# Side-chain swaps in a minibinder against a Bacteroidota DUF2383 protein

The site on this DUF2383 domain-containing protein from Bacteroidota poses a problem of mixed chemistry. Its helices expose hydrophobic side chains beside glutamates, so a partner must cover nonpolar surface without leaving carboxylates cut off from both water and hydrogen bonds. All structures and binding effects described here came from computation, and none from experiment.

Target sequence, possibly a single domain of the protein: MNNSSLAIKEIHNLILANYERMVAFEQAAFNAGTDSLTLYFEEKAAESERNIAELNDILGSVTAERFDIEKAAGKNMLGTSHLFTGQKNINTLLKHIQFLEKTVIAWYKTGMKNLKGLSLSITQLLSRHYTGLQASHIYVQNC

Starting binder, 66 residues: SHEEQLIAYARRVLAAARTGNLPEVERAVRVAKMILRQAKLGGYPELEEVAAEVLEEVEELQRERQ

Computed backbone of the complex, before any changes:
């Protein structure tokens, strides 16, 4: 597999990870129970949406093809349930988010390792995303 | 029901946006998009219709105030 194909695969995985994180935090926001938690979870969902946009920009620099997130997400790549509409138990949602974030963090570590040396701008972007993910993971653990 | 609560929430988001400043309208656009995504994922056509209508209106407010 050449370096371009490896980069595309890793970026696709990170886009999907952020998509699943975005959906999970949206559901948490709608079931949070307090205004302060609602706003925090909304901001984390928005963070993942911005991460996707930034990853799509990088993807556009290495391929002309756009990534169809919704089509790819149907494959359930993170092994998580995306059917949280109707889930009212915030503690169950938070446990799911904690598991999801551990998985997303691990995928970022893998991406930074596998793309090391291909592009400084890519690895710097992944590092910035990773820092934000670690912060939210600590926060959610202490909710 | 949870769907009814989200419909009511979507309508409150619109009401707040009508009197809000630009940052408040920008939040309303984001929240309306989030509600619409969840309605599609959950298969809630009434919520989807309401959220789409709210999104159109808050996006118009955003354009007017920019």

In the starting model, the binder's first two helices faced the target, with Leu6, Tyr9, Met34, Ile35 and Gln38 gathered around target Phe30. Each mutant was built from the running best, initially this design, and compared with it.

## 1. Y9H + R37Y + G42H

The Y9H + R37Y + G42H swaps reduced predicted affinity, and the complex could not be modelled reliably. Binder Tyr9, in helix 1, had rested on target Phe30 and hydrogen-bonded to target Glu42. In helix 2, Arg37 had formed salt bridges with target Glu26 and Glu49, while Gly42 only grazed target Thr85. Losing arginine's charge or tyrosine's reach may have mattered, but the effects were not separable.

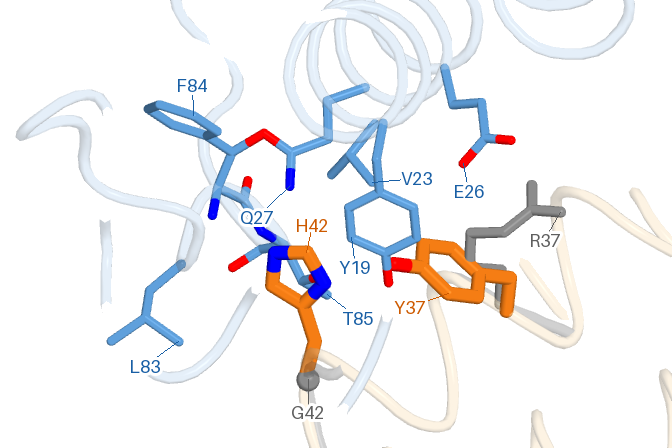
R37Y and G42H near target Tyr19, Val23, Glu26 and Thr85, with the mutant laid onto the earlier pose (old side chains gray, new orange, target residues blue). Here and below, any dashes link polar atoms that lie close in one sampled model; the description keeps to bonds found in a majority of the models.

## 2. Q38M

After Q38M, the binder was predicted to bind more loosely. Binder Gln38, in helix 2, had hydrogen-bonded to target Glu26, Gln27 and the backbone of Val23. Methionine is similar in size but has no amide to make these bonds, which may explain why its placement was uncertain.

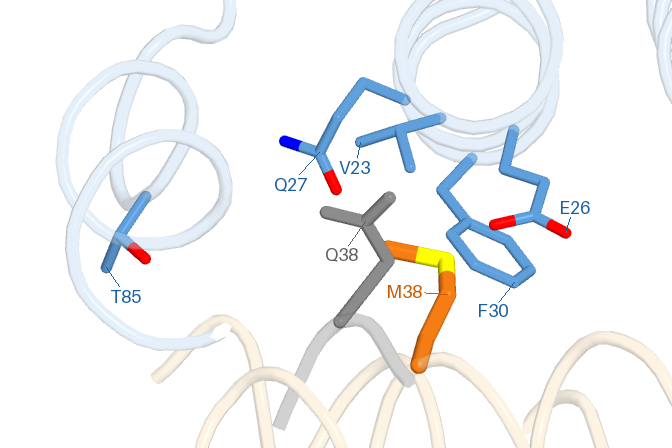
Q38M with target Val23, Glu26, Gln27 and Phe30.

## 3. Q38V

With Q38V, the binder appeared in the calculations to bind less tightly, and no dependable arrangement emerged. Short, branched valine offers neither glutamine's reach nor its hydrogen bonds. Although binder Gln38 had also leaned on target Phe30, nonpolar character alone seemed insufficient here.

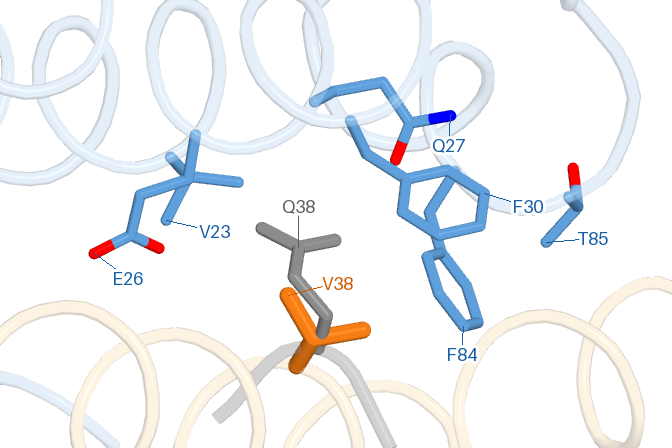
Q38V with target Val23, Glu26, Gln27 and Phe30.

## 4. H2R + R27K + I35V

Once H2R + R27K + I35V was in the sequence, expected affinity was lower and the binding geometry unresolved. Binder His2, at the start of helix 1, had lain against target Gly86 and Lys88, where arginine could meet charge repulsion. In helix 2, R27K altered a salt-bridge partner of target Glu42, and I35V trimmed a side chain touching target Phe30. No single swap could be blamed.

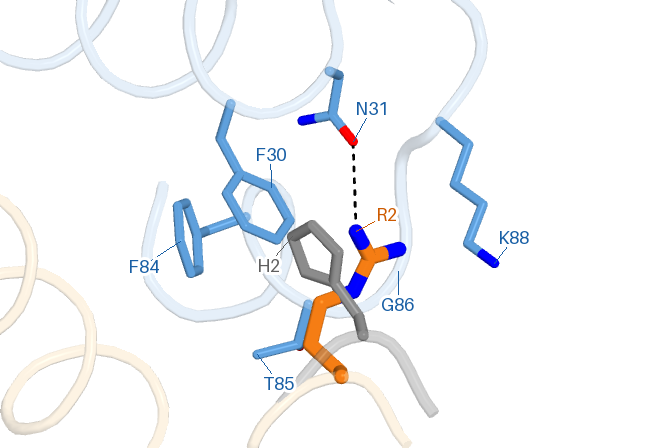
H2R beside target Phe84, Thr85, Gly86 and Lys88.

## 5. H2E

Introducing H2E raised the binder's predicted affinity. Where histidine had merely touched the target loop, Glu2 formed a salt bridge with target Lys88 and lay against Phe84. Charge complementarity probably outweighed the accompanying loss of contact between binder Gln38 and target Phe30. This mutant became the running best.

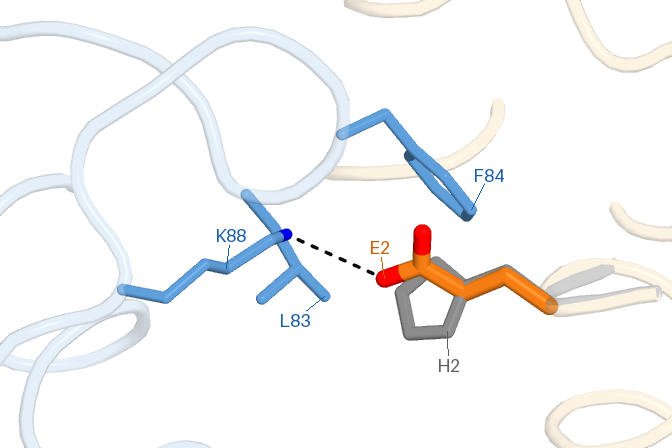
H2E with target Leu83, Phe84 and Lys88, the old binder laid onto the new pose.

## 6. Q5K + I35V + G42E

As a result of Q5K + I35V + G42E, much of the computed affinity was lost. Binder Gln5, in helix 1, and Ile35 and Gly42, in helix 2, had no persistent target contacts in the running best. The mutant could not be positioned with confidence, and the contacts offered no explanation.

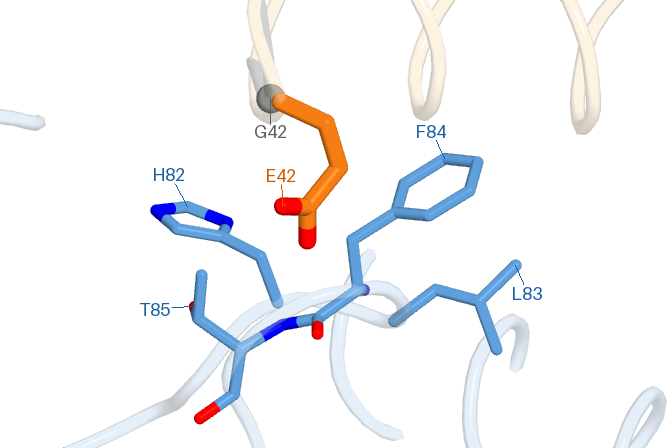
G42E near target His82, Leu83, Phe84 and Thr85, overlaid on the earlier pose.

## 7. Q38M

The Q38M substitution, now alongside Glu2, greatly reduced predicted affinity and left no reliable complex. In this background, binder Gln38 had hydrogen-bonded to target Glu26 and the backbone of Leu83. Its partners had partly changed, but methionine again could not supply the bonds, suggesting that the amide itself mattered.

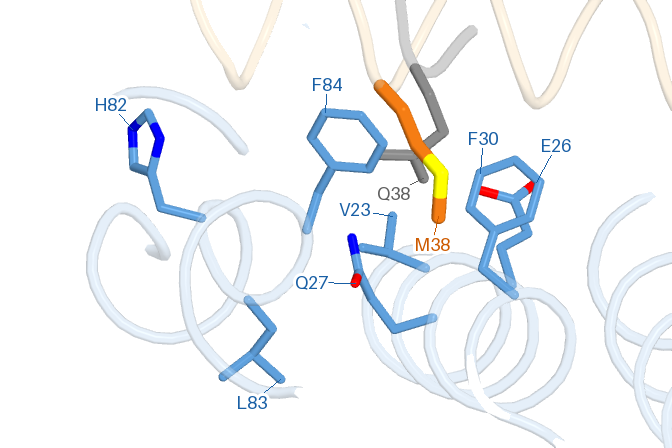
Q38M with target Glu26, Gln27, Phe30 and Leu83.

## 8. Q5K + Q38M

After Q5K + Q38M, the binder was expected to bind much more loosely, with its orientation undetermined. Lysine replaced a glutamine that made no lasting target contact, and it did not compensate for removing the amide of binder Gln38. Since Q38M alone had behaved similarly, little could be learned about Lys5.

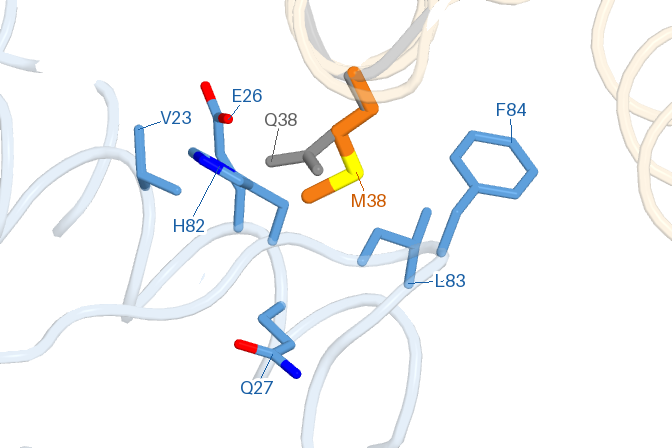
Q38M near target Glu26, Gln27 and Leu83, overlaid on the earlier pose.

## 9. L6Y + R37Y

With L6Y + R37Y, the modelled binder appeared to bind far less tightly and had no well-defined position. Binder Leu6, in helix 1, had nestled against target Phe30 and Phe84, where tyrosine might be too bulky. R37Y again removed the charge that paired with target Glu26 and Glu49. Either swap could have contributed.

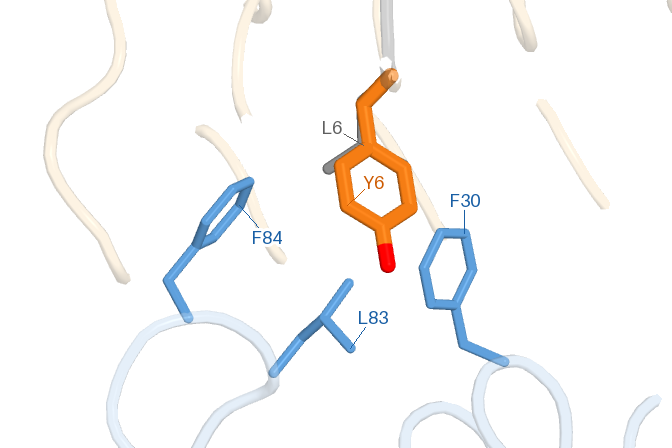
L6Y with target Phe30, Leu83 and Phe84, overlaid on the earlier pose.

## 10. G42E

Once G42E was in the sequence, predicted affinity was much lower, and no trustworthy pose was obtained. Binder Gly42, late in helix 2, had made no regular contact with the target. Glutamate added bulk and charge near the target's His82–Thr85 stretch, which this particular arrangement may not have accommodated.

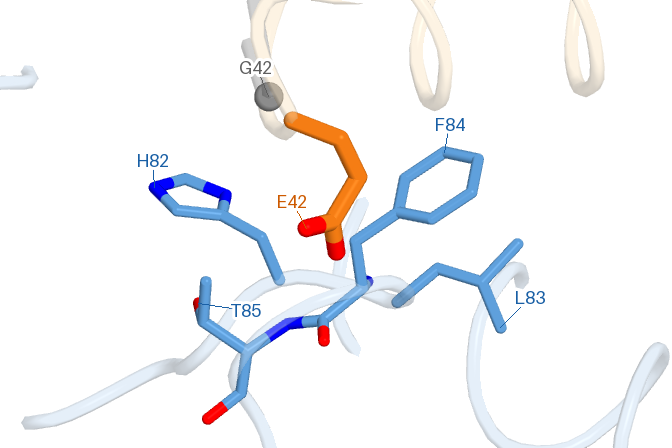
G42E near target His82, Leu83, Phe84 and Thr85, overlaid on the earlier pose.

## 11. Q5K + L6A + G42E

Introducing Q5K + L6A + G42E sharply lowered computed affinity and left the docking uncertain. Alanine removed most of the side chain with which binder Leu6 had covered target Phe30 and Phe84. However, G42E alone had already caused a large drop, so the roles of the two helix 1 swaps remained unclear.

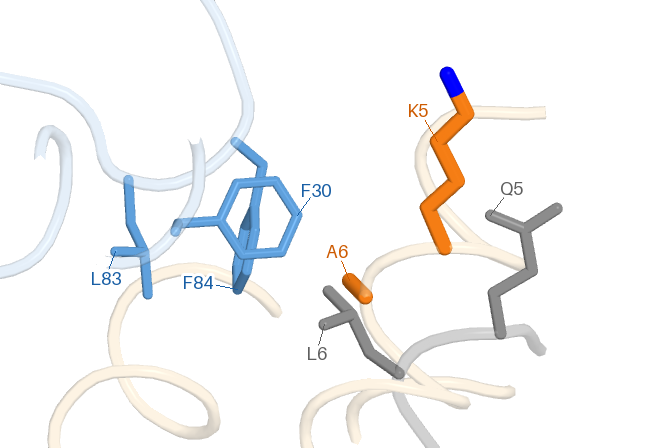
L6A and Q5K with target Phe30, Leu83 and Phe84.

## 12. R30T + I35V + G42E

As a result of R30T + I35V + G42E, considerable predicted affinity was gained. In helix 2, binder Arg30 had only brushed target Ala46, whereas Thr30 sat against target Glu42. Binder Val35 and Glu42 lightly touched target Phe30 and Thr85, respectively. Target Glu42 also gained a hydrogen bond from binder Tyr9 and packing from Arg27 and Val31. Meanwhile, binder Glu2 and Leu6 left target Phe84, and Gln38 lost its bond to target Glu26.

The compact threonine may have let helix 2 settle closer around target Glu42, but R30T was never tested alone. The cost of G42E evidently depended on context. All three swaps were carried forward in the new running best.

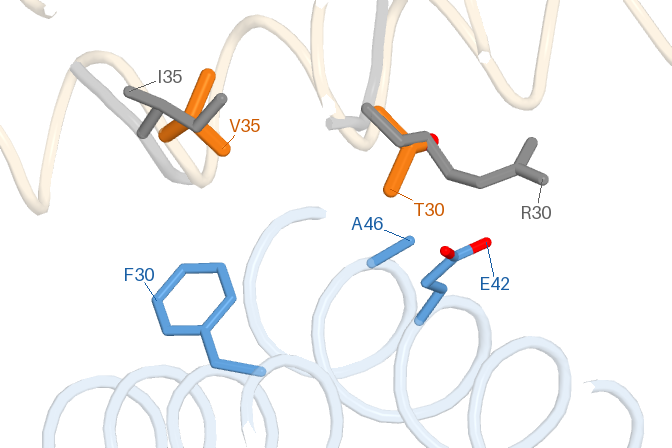
R30T and I35V with target Phe30, Glu42 and Ala46.

## 13. L6A

The L6A substitution strongly reduced modelled affinity. Binder Leu6 had rested on target Phe30; Ala6 touched both Phe30 and Phe84 as the binder shifted. Binder Glu2 gained packing against target Phe84 and Lys88, and Gln5 against Phe30. However, binder Met34 came away from target Phe30 and Glu42, and Gln38 lost its hydrogen bond to target Gln27. Leucine's bulk probably held helix 1 at a spacing that let helix 2 engage.

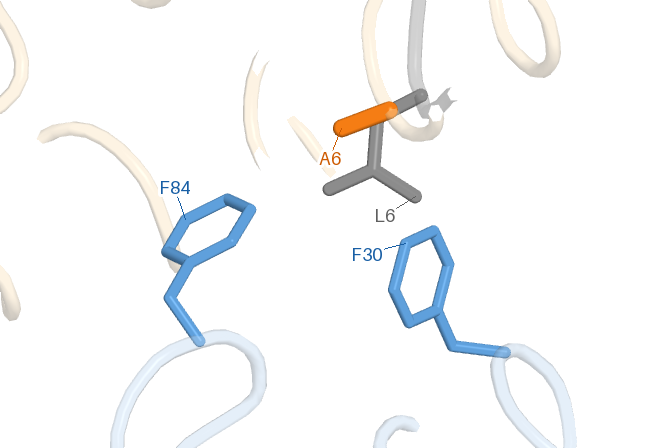
L6A with target Phe30 and Phe84.

## 14. E2Q + R27H

After E2Q + R27H, the binder was predicted to bind far more loosely, without a convincing pose. Binder Glu2 had paired with target Lys88, while Arg27 had paired with target Glu42 and lain along Leu39. Glutamine is neutral, and histidine is shorter than arginine and mostly uncharged. Both salt bridges were therefore probably forfeited, at unknown individual cost.

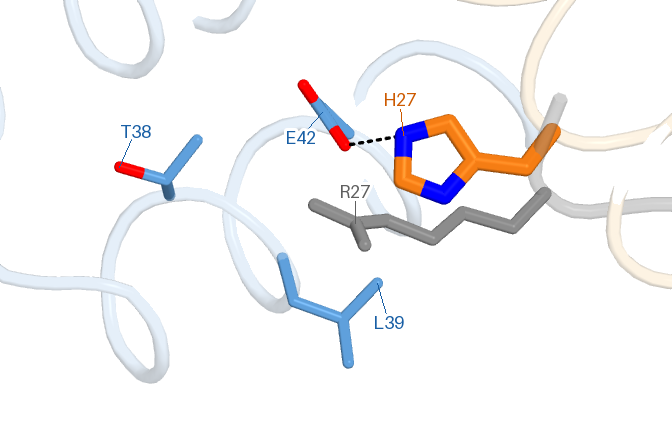
R27H with target Thr38, Leu39 and Glu42.

## 15. L47A

With L47A, the binder appeared by computation to bind much less tightly and could not be placed reliably. Binder Leu47, in helix 3, had no sustained target contact, so the interface did not explain the result. The leucine may have supported the packing of the binder's own helices.

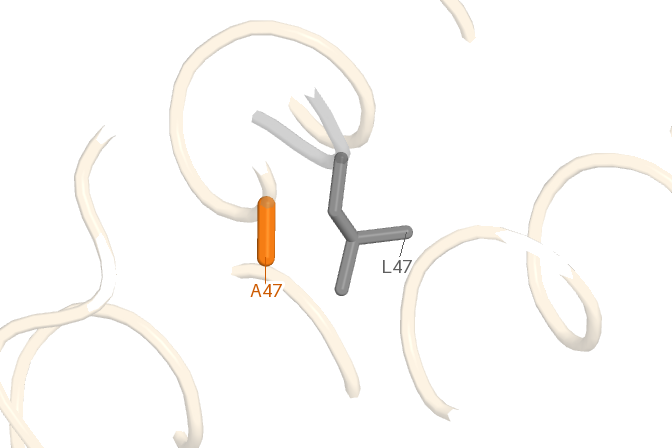
L47A, with no target residue close enough to be drawn.

## 16. Q38F

Once Q38F was in the sequence, expected affinity was far lower, and the pose was in doubt. Binder Gln38 had hydrogen-bonded to target Gln27 and touched Phe30. Phenylalanine might in principle stack on that ring but, like methionine and valine, it lacks the amide. Its bulk may also have crowded the site.

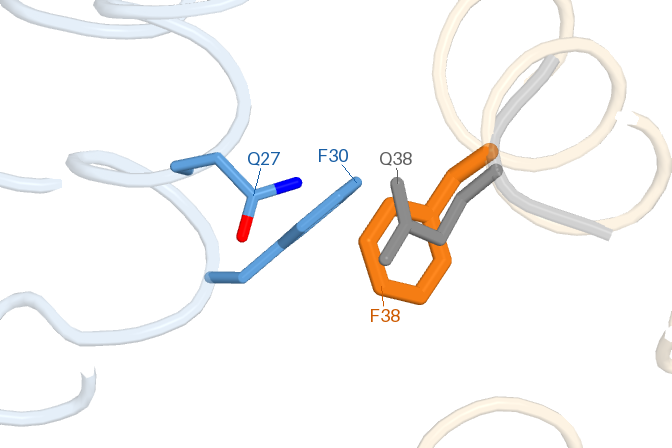
Q38F with target Gln27 and Phe30, overlaid on the earlier pose.

## 17. Q5K + V58S

Introducing Q5K + V58S raised predicted affinity. Binder Gln5 had made no stable target contact, whereas Lys5 hydrogen-bonded to the backbone of target Phe30. Binder position 58, in helix 3, stayed clear of the target as either valine or serine. The new bond was a plausible contributor, but neither swap was isolated, and Q5K had earlier appeared in poorer mutants. Both swaps were kept.

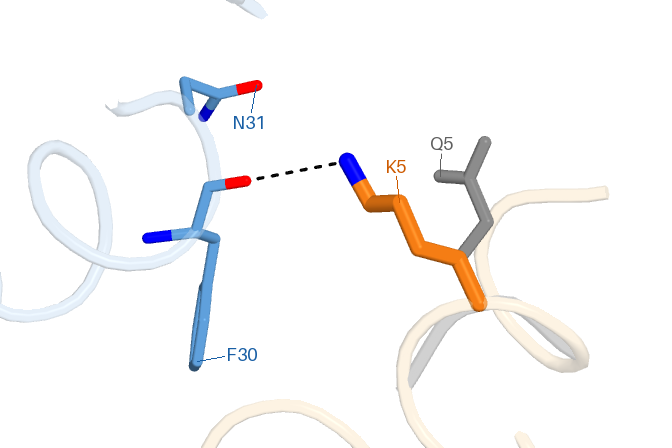
Q5K with target Phe30 and Asn31.

## The resulting design and the target's preferences

Mutant 17 was the overall best, carrying H2E + Q5K + R30T + I35V + G42E + V58S. Its interface was modelled with confidence, and its predicted binding was far stronger than that of the starting design.

Final sequence: SEEEKLIAYARRVLAAARTGNLPEVERAVTVAKMVLRQAKLEGYPELEEVAAEVLEESEELQRERQ

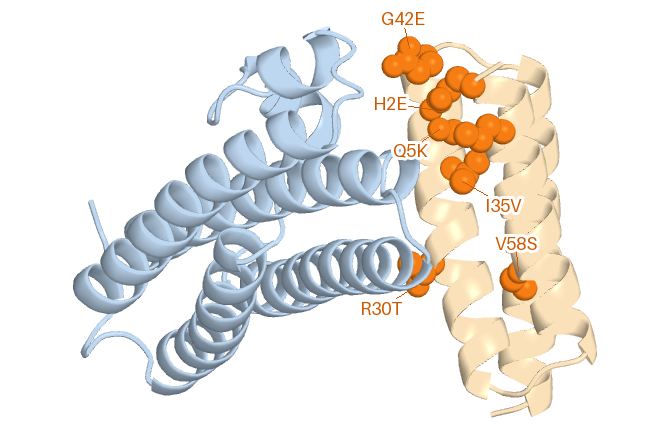
The whole final complex, with the target pale blue, the binder pale orange and side chains differing from the start as orange spheres.

The predictions favored a nonpolar cover for target Phe30, supplied by binder Leu6, Tyr9, Met34 and Val35, with leucine preferred to alanine at position 6. Around it they favored matched charges: binder Glu2 with target Lys88, Arg27 with target Glu42, Lys33 with target Glu49, and Arg37 with target Glu26. Of these, only position 2 was changed on its own. Hydrogen bonds completed the interface, from binder Gln38 to target Gln27, Tyr9 to target Glu42, and Lys5 to the target's Phe30 backbone. Threonine at binder position 30 and glutamate at 42 were favored in combination with Val35, although G42E alone was strongly disfavored.

The predictions argued against nonpolar replacements for binder Gln38, against shortening Leu6 or the non-contacting Leu47 to alanine, and, less certainly, against removing the charges that face the target's glutamates and Lys88.